Student: The target is gamma-glutamylcyclotransferase from Cytophagia: MMPAYLFTYGTLRREFSNSFAQQLRQKALWCGKASLTGQLYDLGQYPAAVFETAQTQLVHGEVWLLTDFGPTIALLDDYEGTNDPTPEYVRVLVPVHLKNGETLLCWAYQYNFSVSGLPLIAHGDYWRWKNE

The starting binder is: MDKEIYYKLQNGEPISDEEYEKLEKALEILIKKKGASQKDAANLSGLYQGVKEFAGKNEKQYEFAREELVKLIKKDVEEEEFKSLFDEQ

Modelled complex:
């Protein structure tokens, strides 16, 4: 199957050293920093994003070009639990804004449970949050 | 019959697995003929993947992907030209 874009905002960002982030870096081309409209929450070990079009808040992350979508996304779907009967994350297509002004349609993992009571990461940057 | 696939895509009618295979090949031919940039190829491919993946599973995402894919195809080629790509397989 042909290529596709992925937006990462959590533990798959290239600043993280876990094995899945490393595998993504081996299988994909980093395209740059980007953002989308949404809200970011802290689950303690990893973040939860809800993608909202009516909100002014941003979720900051990165865009990757997946040159071989099928095998790569299957690996990431397993990591995110997307194939579970009641998935914690669902994979959706969303518009994402690069710093150069371009908008790309990207796959991204949206949190599928309630965010009620979770700490809001108001600045929208999970790496910053983890290093504050 | 193969030209009916594009009509199904335009109108949101069900597409079989065999028809998806033919549609995918037509899109690959379109990308090659245009000399599409890697960005344009990835956008068309991502929308196609969304149509295939969300059909019967996520109506909102399915309709978004389908409508955007049809828009991109129409931007690039005339209807009869796209239909002819099914004959080139």
């Amino acid at each position: 199957m042909m290529p596709a874009y992925l937006f990462t905002y959590g533990t798959l960002r290239r600043e993280f050293s876990n094995s899945f982030a490393q595998q993504l870096r081996q299988k994909a081309l980093w395209c740059g920093k980007a953002s989308l409209t949404g809200q970011l929450y802290d689950l303690g070990q990893y973040p939860a994003a809800v993608f909202e079009t009516a909100q002014t808040q941003l979720v900051h992350g990165e865009v990757w070009l997946l040159t071989d979508f099928g095998p790569t996304i299957a690996l990431l779907d397993d990591y995110e639990g997307t194939n579970d009967p009641t998935p914690e994350y669902v994979r959706v297509l969303v518009p994402v804004h690069l710093k150069n002004g371009e908008t790309l349609l990207c796959w991204a993992y949206q949190y599928n449970f309630s965010v009620s009571g979770l700490p809001l990461i108001a600045h929208g940057d999970y790496w910053r949050w983890k290093n504050e | 019959m193969d030209k009916e696939i594009y009509y199904k895509l335009q109108n949101g009618e069900p597409i079989s697995d065999e028809e998806y295979e033919k549609l995918e090949k037509a899109l690959e031919i379109l990308i090659k003929k245009k000399g599409a940039s890697q960005k344009d190829a990835a956008n068309l491919s991502g929308l196609y993947q969304g149509v295939k993946e969300f059909a019967g599973k996520n109506e909102k995402q399915y309709e978004f992907a389908r409508e955007e894919l049809v828009k991109l195809i129409k931007k690039d080629v005339e209807e009869e030209e796209f239909k002819s790509l099914f004959d080139e397989q």

Tutor: All structures and binding changes here are computational predictions, not measurements.

Student: The first trial is E53D, in binder helix 3, where E53 forms a salt bridge with target R91. Would it hurt the binder's grip?

Tutor: Yes, it is predicted to weaken binding. D53 keeps the bridge and binder F54 gains contact with R91, so the contacts don't explain the loss.

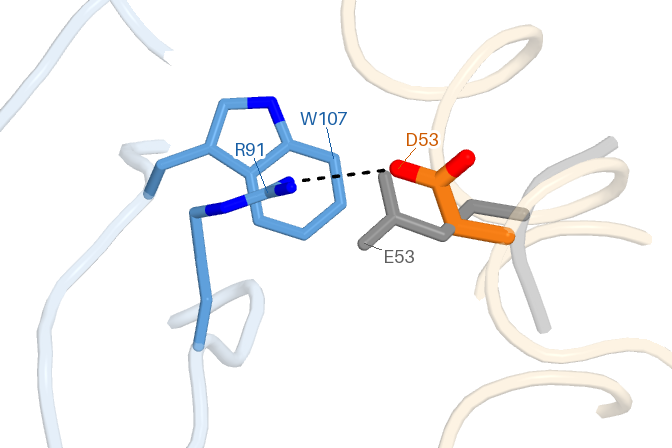
E53D beside target R91 and W107, with the old side chain gray, the new one orange and target residues blue. In every panel, a dashed line is a polar contact in that particular model; the description keeps to bonds found in a majority of the models.

Student: Binder E24, in helix 2, has no stable target contact. Does E24D bind less or more avidly than the baseline, our best design so far?

Tutor: About equally, by prediction. D24 also makes no lasting contact, and binder E28 loses touch with target M2 at no apparent cost.

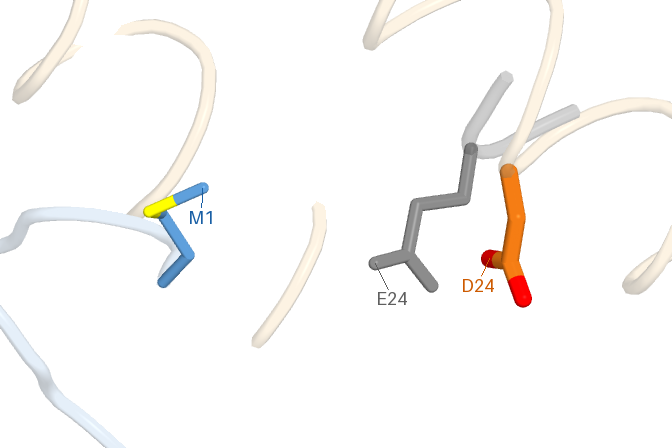
E24D near target M1.

Student: In the baseline, that same E28 rests against target M2. How would you describe the impact of E28I?

Tutor: Negligible, the predictions suggest. I28 also meets M2, so either side chain seems able to supply that contact.

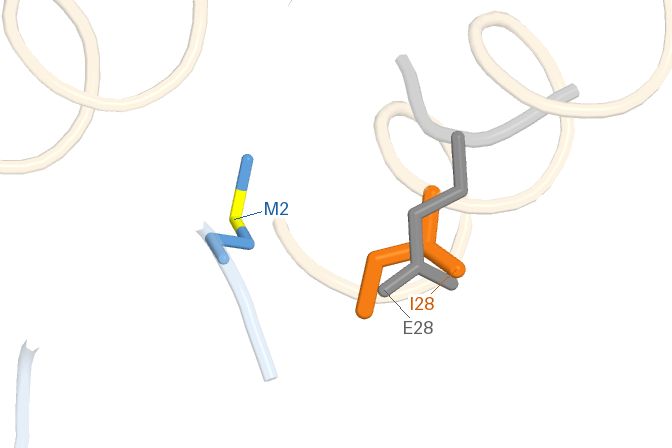
E28I with target M2.

Student: Binder L47, in helix 3, lies against target L105. Is binding better with L47Y?

Tutor: No, it is predicted to be worse. Y47 still meets L105, but binder Q61 loses contact with target V92. The larger ring may fit poorly here.

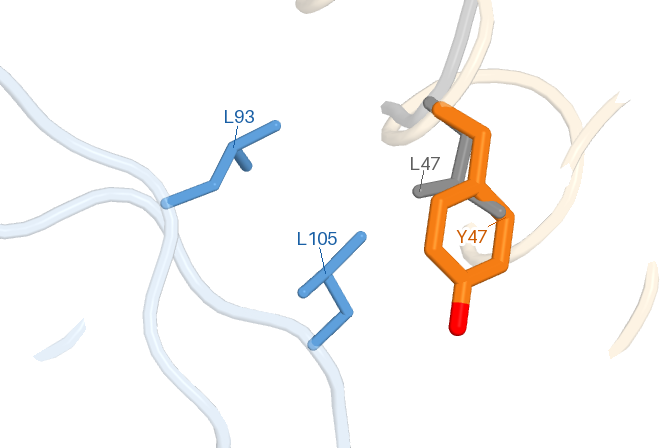
L47Y with target L93 and L105.

Student: Binder E67, in helix 4, has no regular partner on the target. Would E67K be a step backward?

Tutor: No, more like standing still in the model. K67 finds no partner either, which probably makes the charge reversal harmless.

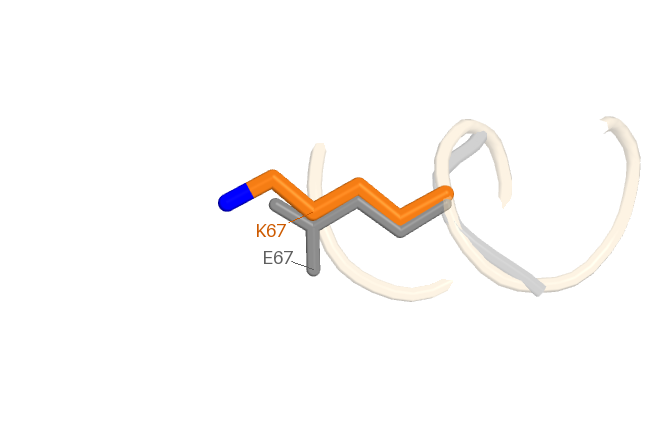
E67K, with no target residue close enough to draw.

Student: Binder G50, in helix 3, grazes target L93 and W107. Predict the consequence of G50A for target engagement.

Tutor: No real change is expected. A50 sits against both residues, and binder L47 reaches L93. A methyl group apparently fits, but the added contact brings no clear benefit.

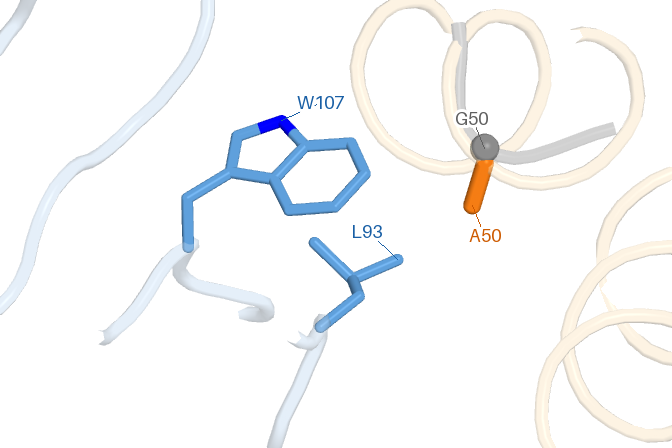
G50A with target L93 and W107.

Student: Binder Q49, in helix 3, hydrogen-bonds to the target's M2 backbone and W107, and contacts its F69. Would Q49E hurt the grip?

Tutor: Yes, predicted binding weakens. E49 keeps the F69 contact but loses both hydrogen bonds. Glutamate lacks glutamine's amide donor and adds a charge that is costly to bury, which likely explains the decline.

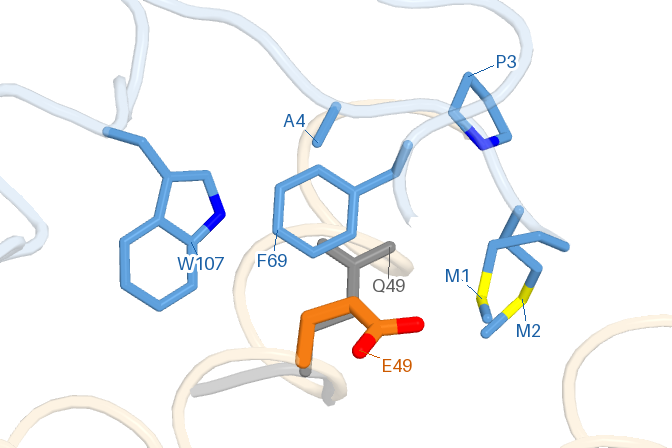
Q49E among target M1, M2, P3, A4, F69 and W107.

Student: Back to binder L47 and its contact with target L105. Does L47F bind less or more avidly than the baseline?

Tutor: Less avidly, as modelled, although F47 retains L105 and binder F54 picks up target L93. Phenylalanine lacks tyrosine's hydroxyl, so aromatic bulk looks like their shared problem.

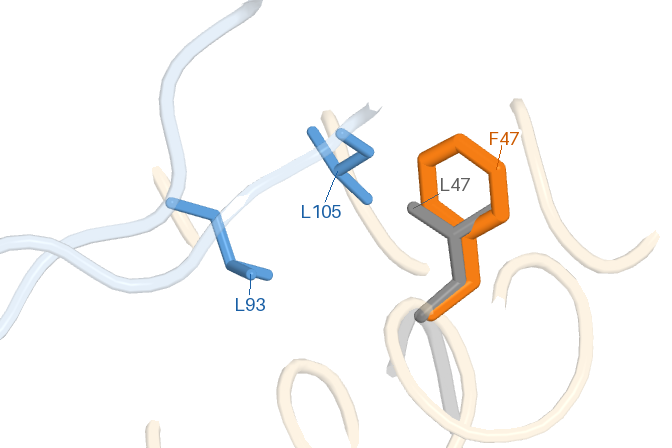
L47F with target L93 and L105.

Student: Binder S45, in helix 3, touches target M2 and P3 and hydrogen-bonds to the P3 backbone. What is the impact of S45G?

Tutor: Strongly positive in the predictions, and this becomes the baseline. G45 only brushes M2 and P3, without the hydrogen bond. However, binder L27 now meets M2, and binder E28 trades its M2 contact for a hydrogen bond to the target's M1 backbone. Removing the side chain may let the target's N-terminus settle against helix 2.

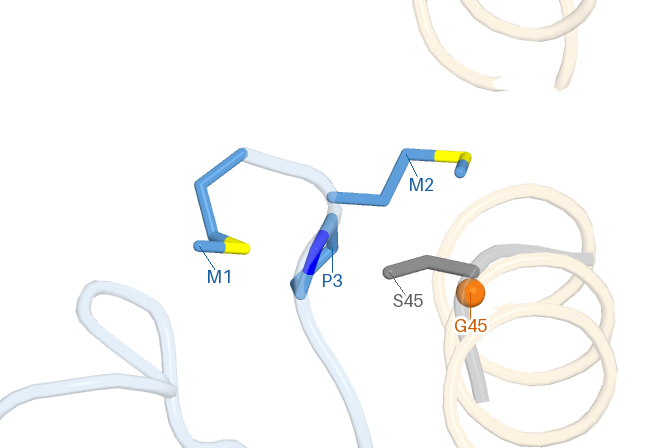
S45G with target M1, M2 and P3.

Student: Binder G50 now just skims target W107. Is binding better with G50R?

Tutor: No, it is predicted to be far worse. The complex cannot be modelled reliably, so there are no contacts to interpret. A spot that accepts alanine plausibly has no room for long, charged arginine.

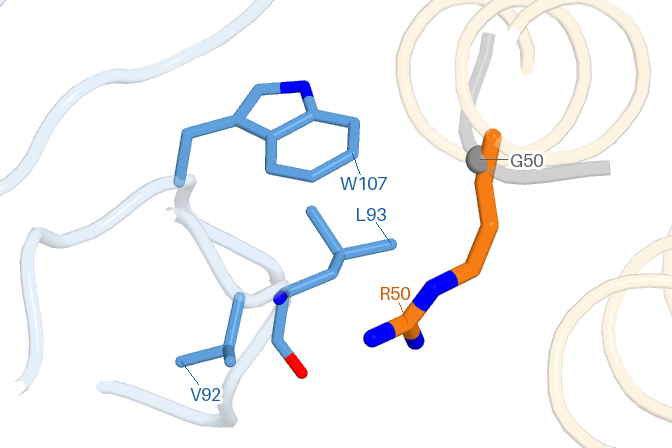
G50R with target V92, L93 and W107.

Student: Binder L47 still leans on target L105. Would L47A be a step backward?

Tutor: No, a predicted step forward, and it joins S45G in the baseline. A47 only grazes target L93 and L105, while binder K39, A41 and F64 gain contacts with target Y5, P3 and L93, respectively. A small side chain probably lets the surrounding surfaces close up, consistent with the aromatics faring worse.

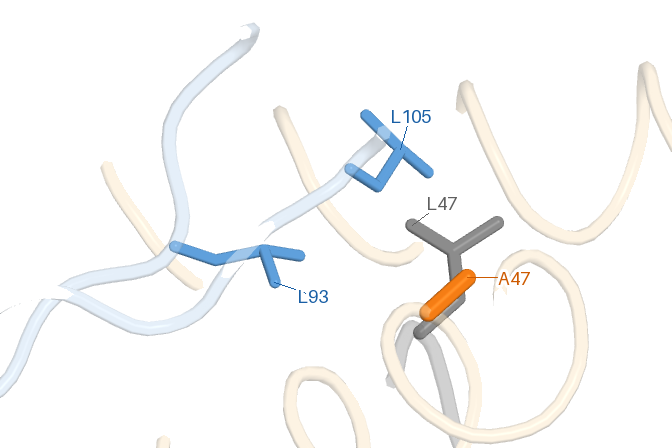
L47A with target L93 and L105.

Student: Given that light contact between binder A47 and target L93 and L105, predict the consequence of A47Y.

Tutor: Much weaker engagement is expected. Y47 presses on L105, but binder N43 loses its hydrogen bond to that residue's backbone. Binder K39 and F64 also lose target Y5 and L93, respectively. The ring seems to wedge the surfaces apart.

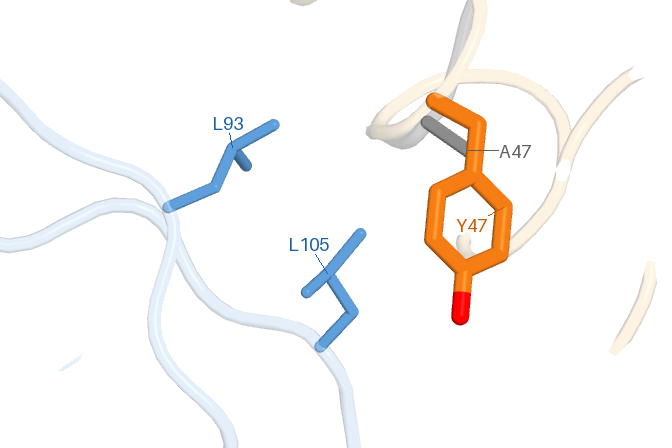
A47Y with target L93 and L105.

Student: Binder K52, in helix 3, makes no persistent target contact. Would K52Y hurt the grip?

Tutor: No, predicted binding holds steady. Y52 makes none either, so its ring presumably has nothing to engage.

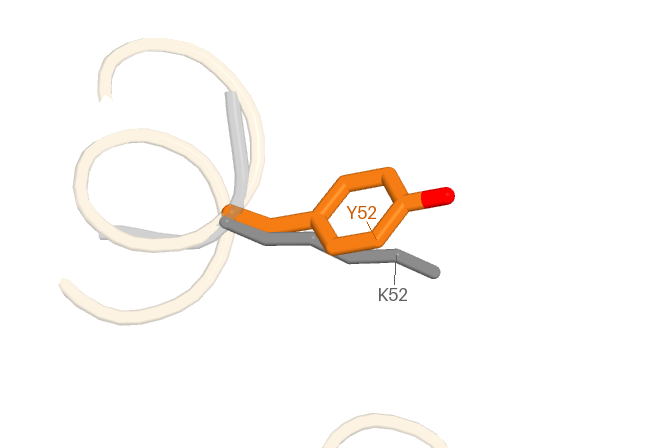
K52Y, with no target residue near enough to show.

Student: Binder Y48, in helix 3, lies against target M2. Does Y48L bind less or more avidly than the baseline?

Tutor: About equally avidly in the model. L48 only brushes M2, suggesting that the ring's fuller contact is dispensable.

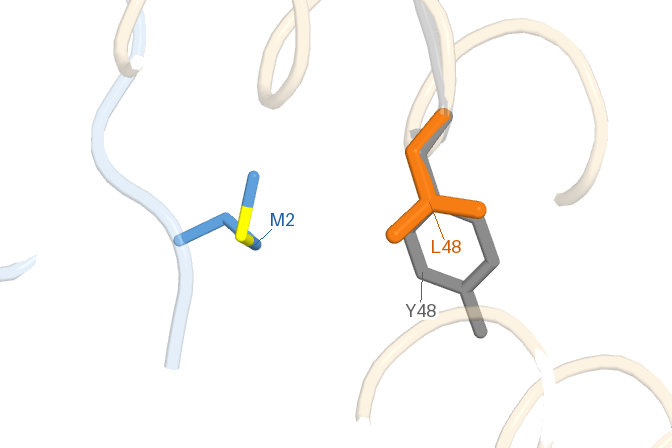
Y48L with target M2.

Student: Binder E21, in helix 2, lacks a stable target contact. How would you describe the impact of E21D?

Tutor: Negligible, by prediction. D21 keeps the charge and remains unengaged. Binder K39 loses some packing against target E102, apparently without consequence.

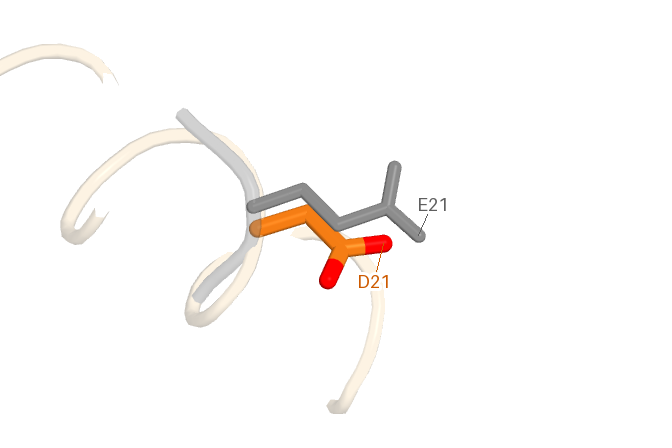
E21D, with no target residue within drawing range.

Student: Binder K60, in helix 4, forms a salt bridge with target E52. Is binding better with K60N?

Tutor: No, computed binding is about the same. N60 has no steady partner, and binder K39 loses target Y5. The bridge may be worth little, as is common when water competes for the charges.

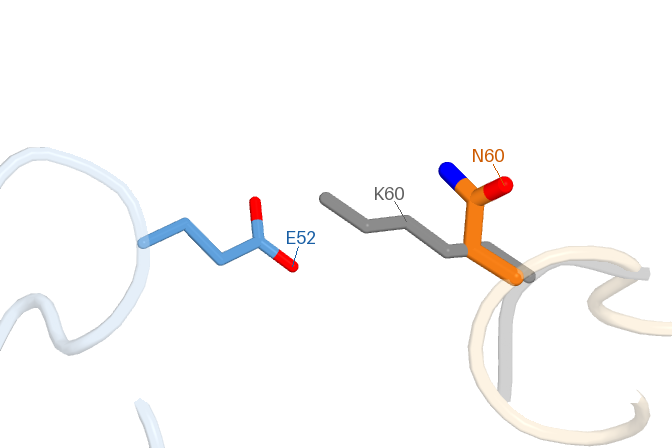
K60N with target E52.

Student: Binder G46, in helix 3, lightly touches target P3, A4, L93 and W107. Would G46L be a step backward?

Tutor: Yes, predicted binding worsens greatly. L46 contacts target A4, L93, L105, C106 and W107, but binder L27 loses target M2, binder E28 loses its bond to target M1, and binder K39 loses target Y5. Leucine probably props the helix away from a surface that glycine lets it approach.

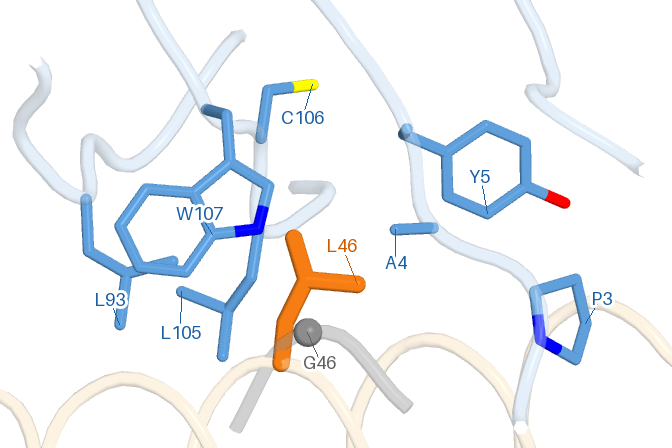
G46L among target P3, A4, Y5, L93, L105, C106 and W107.

Student: Binder K39, in helix 3, lies along target Y5, E102 and L104, forming a salt bridge with E102. Predict the consequence of K39I.

Tutor: Essentially no change in engagement is expected. I39 holds no lasting contact, and binder Q38 loses target L65. Binder D40 and N43 now meet target Y5, D40 with a hydrogen bond, which may compensate.

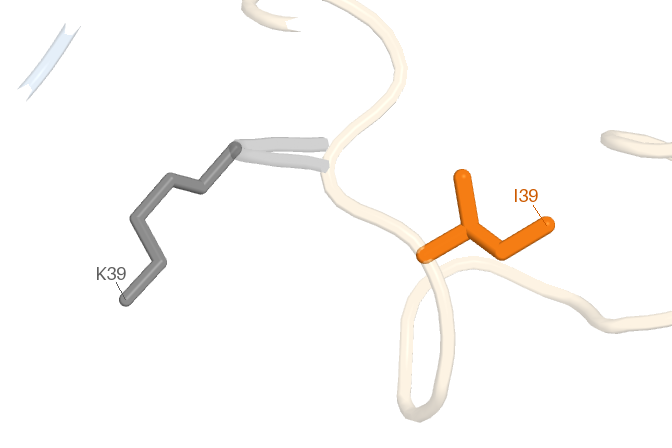
K39I, with the old binder laid onto the new pose and no target residue close enough to draw.

Student: Which design comes out best overall?

Tutor: S45G+L47A, which is predicted to bind far better than the start and has a confidently modelled interface: MDKEIYYKLQNGEPISDEEYEKLEKALEILIKKKGASQKDAANLGGAYQGVKEFAGKNEKQYEFAREELVKLIKKDVEEEEFKSLFDEQ

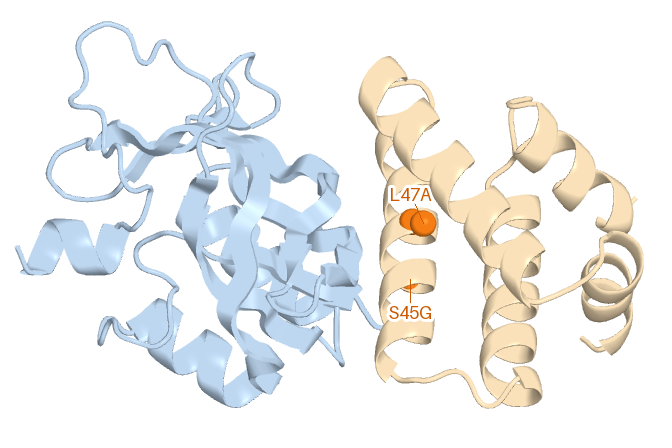
The whole final complex, with the target pale blue, the binder pale orange and the S45G+L47A changes as orange spheres.

Student: So what does this target want from a binder?

Tutor: The predictions favor a helix 3 with small residues facing the target: glycine at binder positions 45 and 46, alanine at 47, and glycine or alanine at 50. That flat face probably allows a close approach to the target's N-terminus and its hydrophobic strand residues L93, L105 and W107.

Alongside it, they favor binder Q49, whose neutral amide bonds to the target's M2 backbone and W107, and glutamate over aspartate at binder 53, opposite target R91. Binder L27, F54 and F64 add hydrophobic contacts in the model, though no trial changes them. The salt bridges from binder K39 and K60 each appear replaceable.

They disfavor aromatic rings at binder 47, leucine at 46, arginine at 50 and glutamate at 49. On this surface, a side chain that gains contacts for itself can cost its neighbors theirs.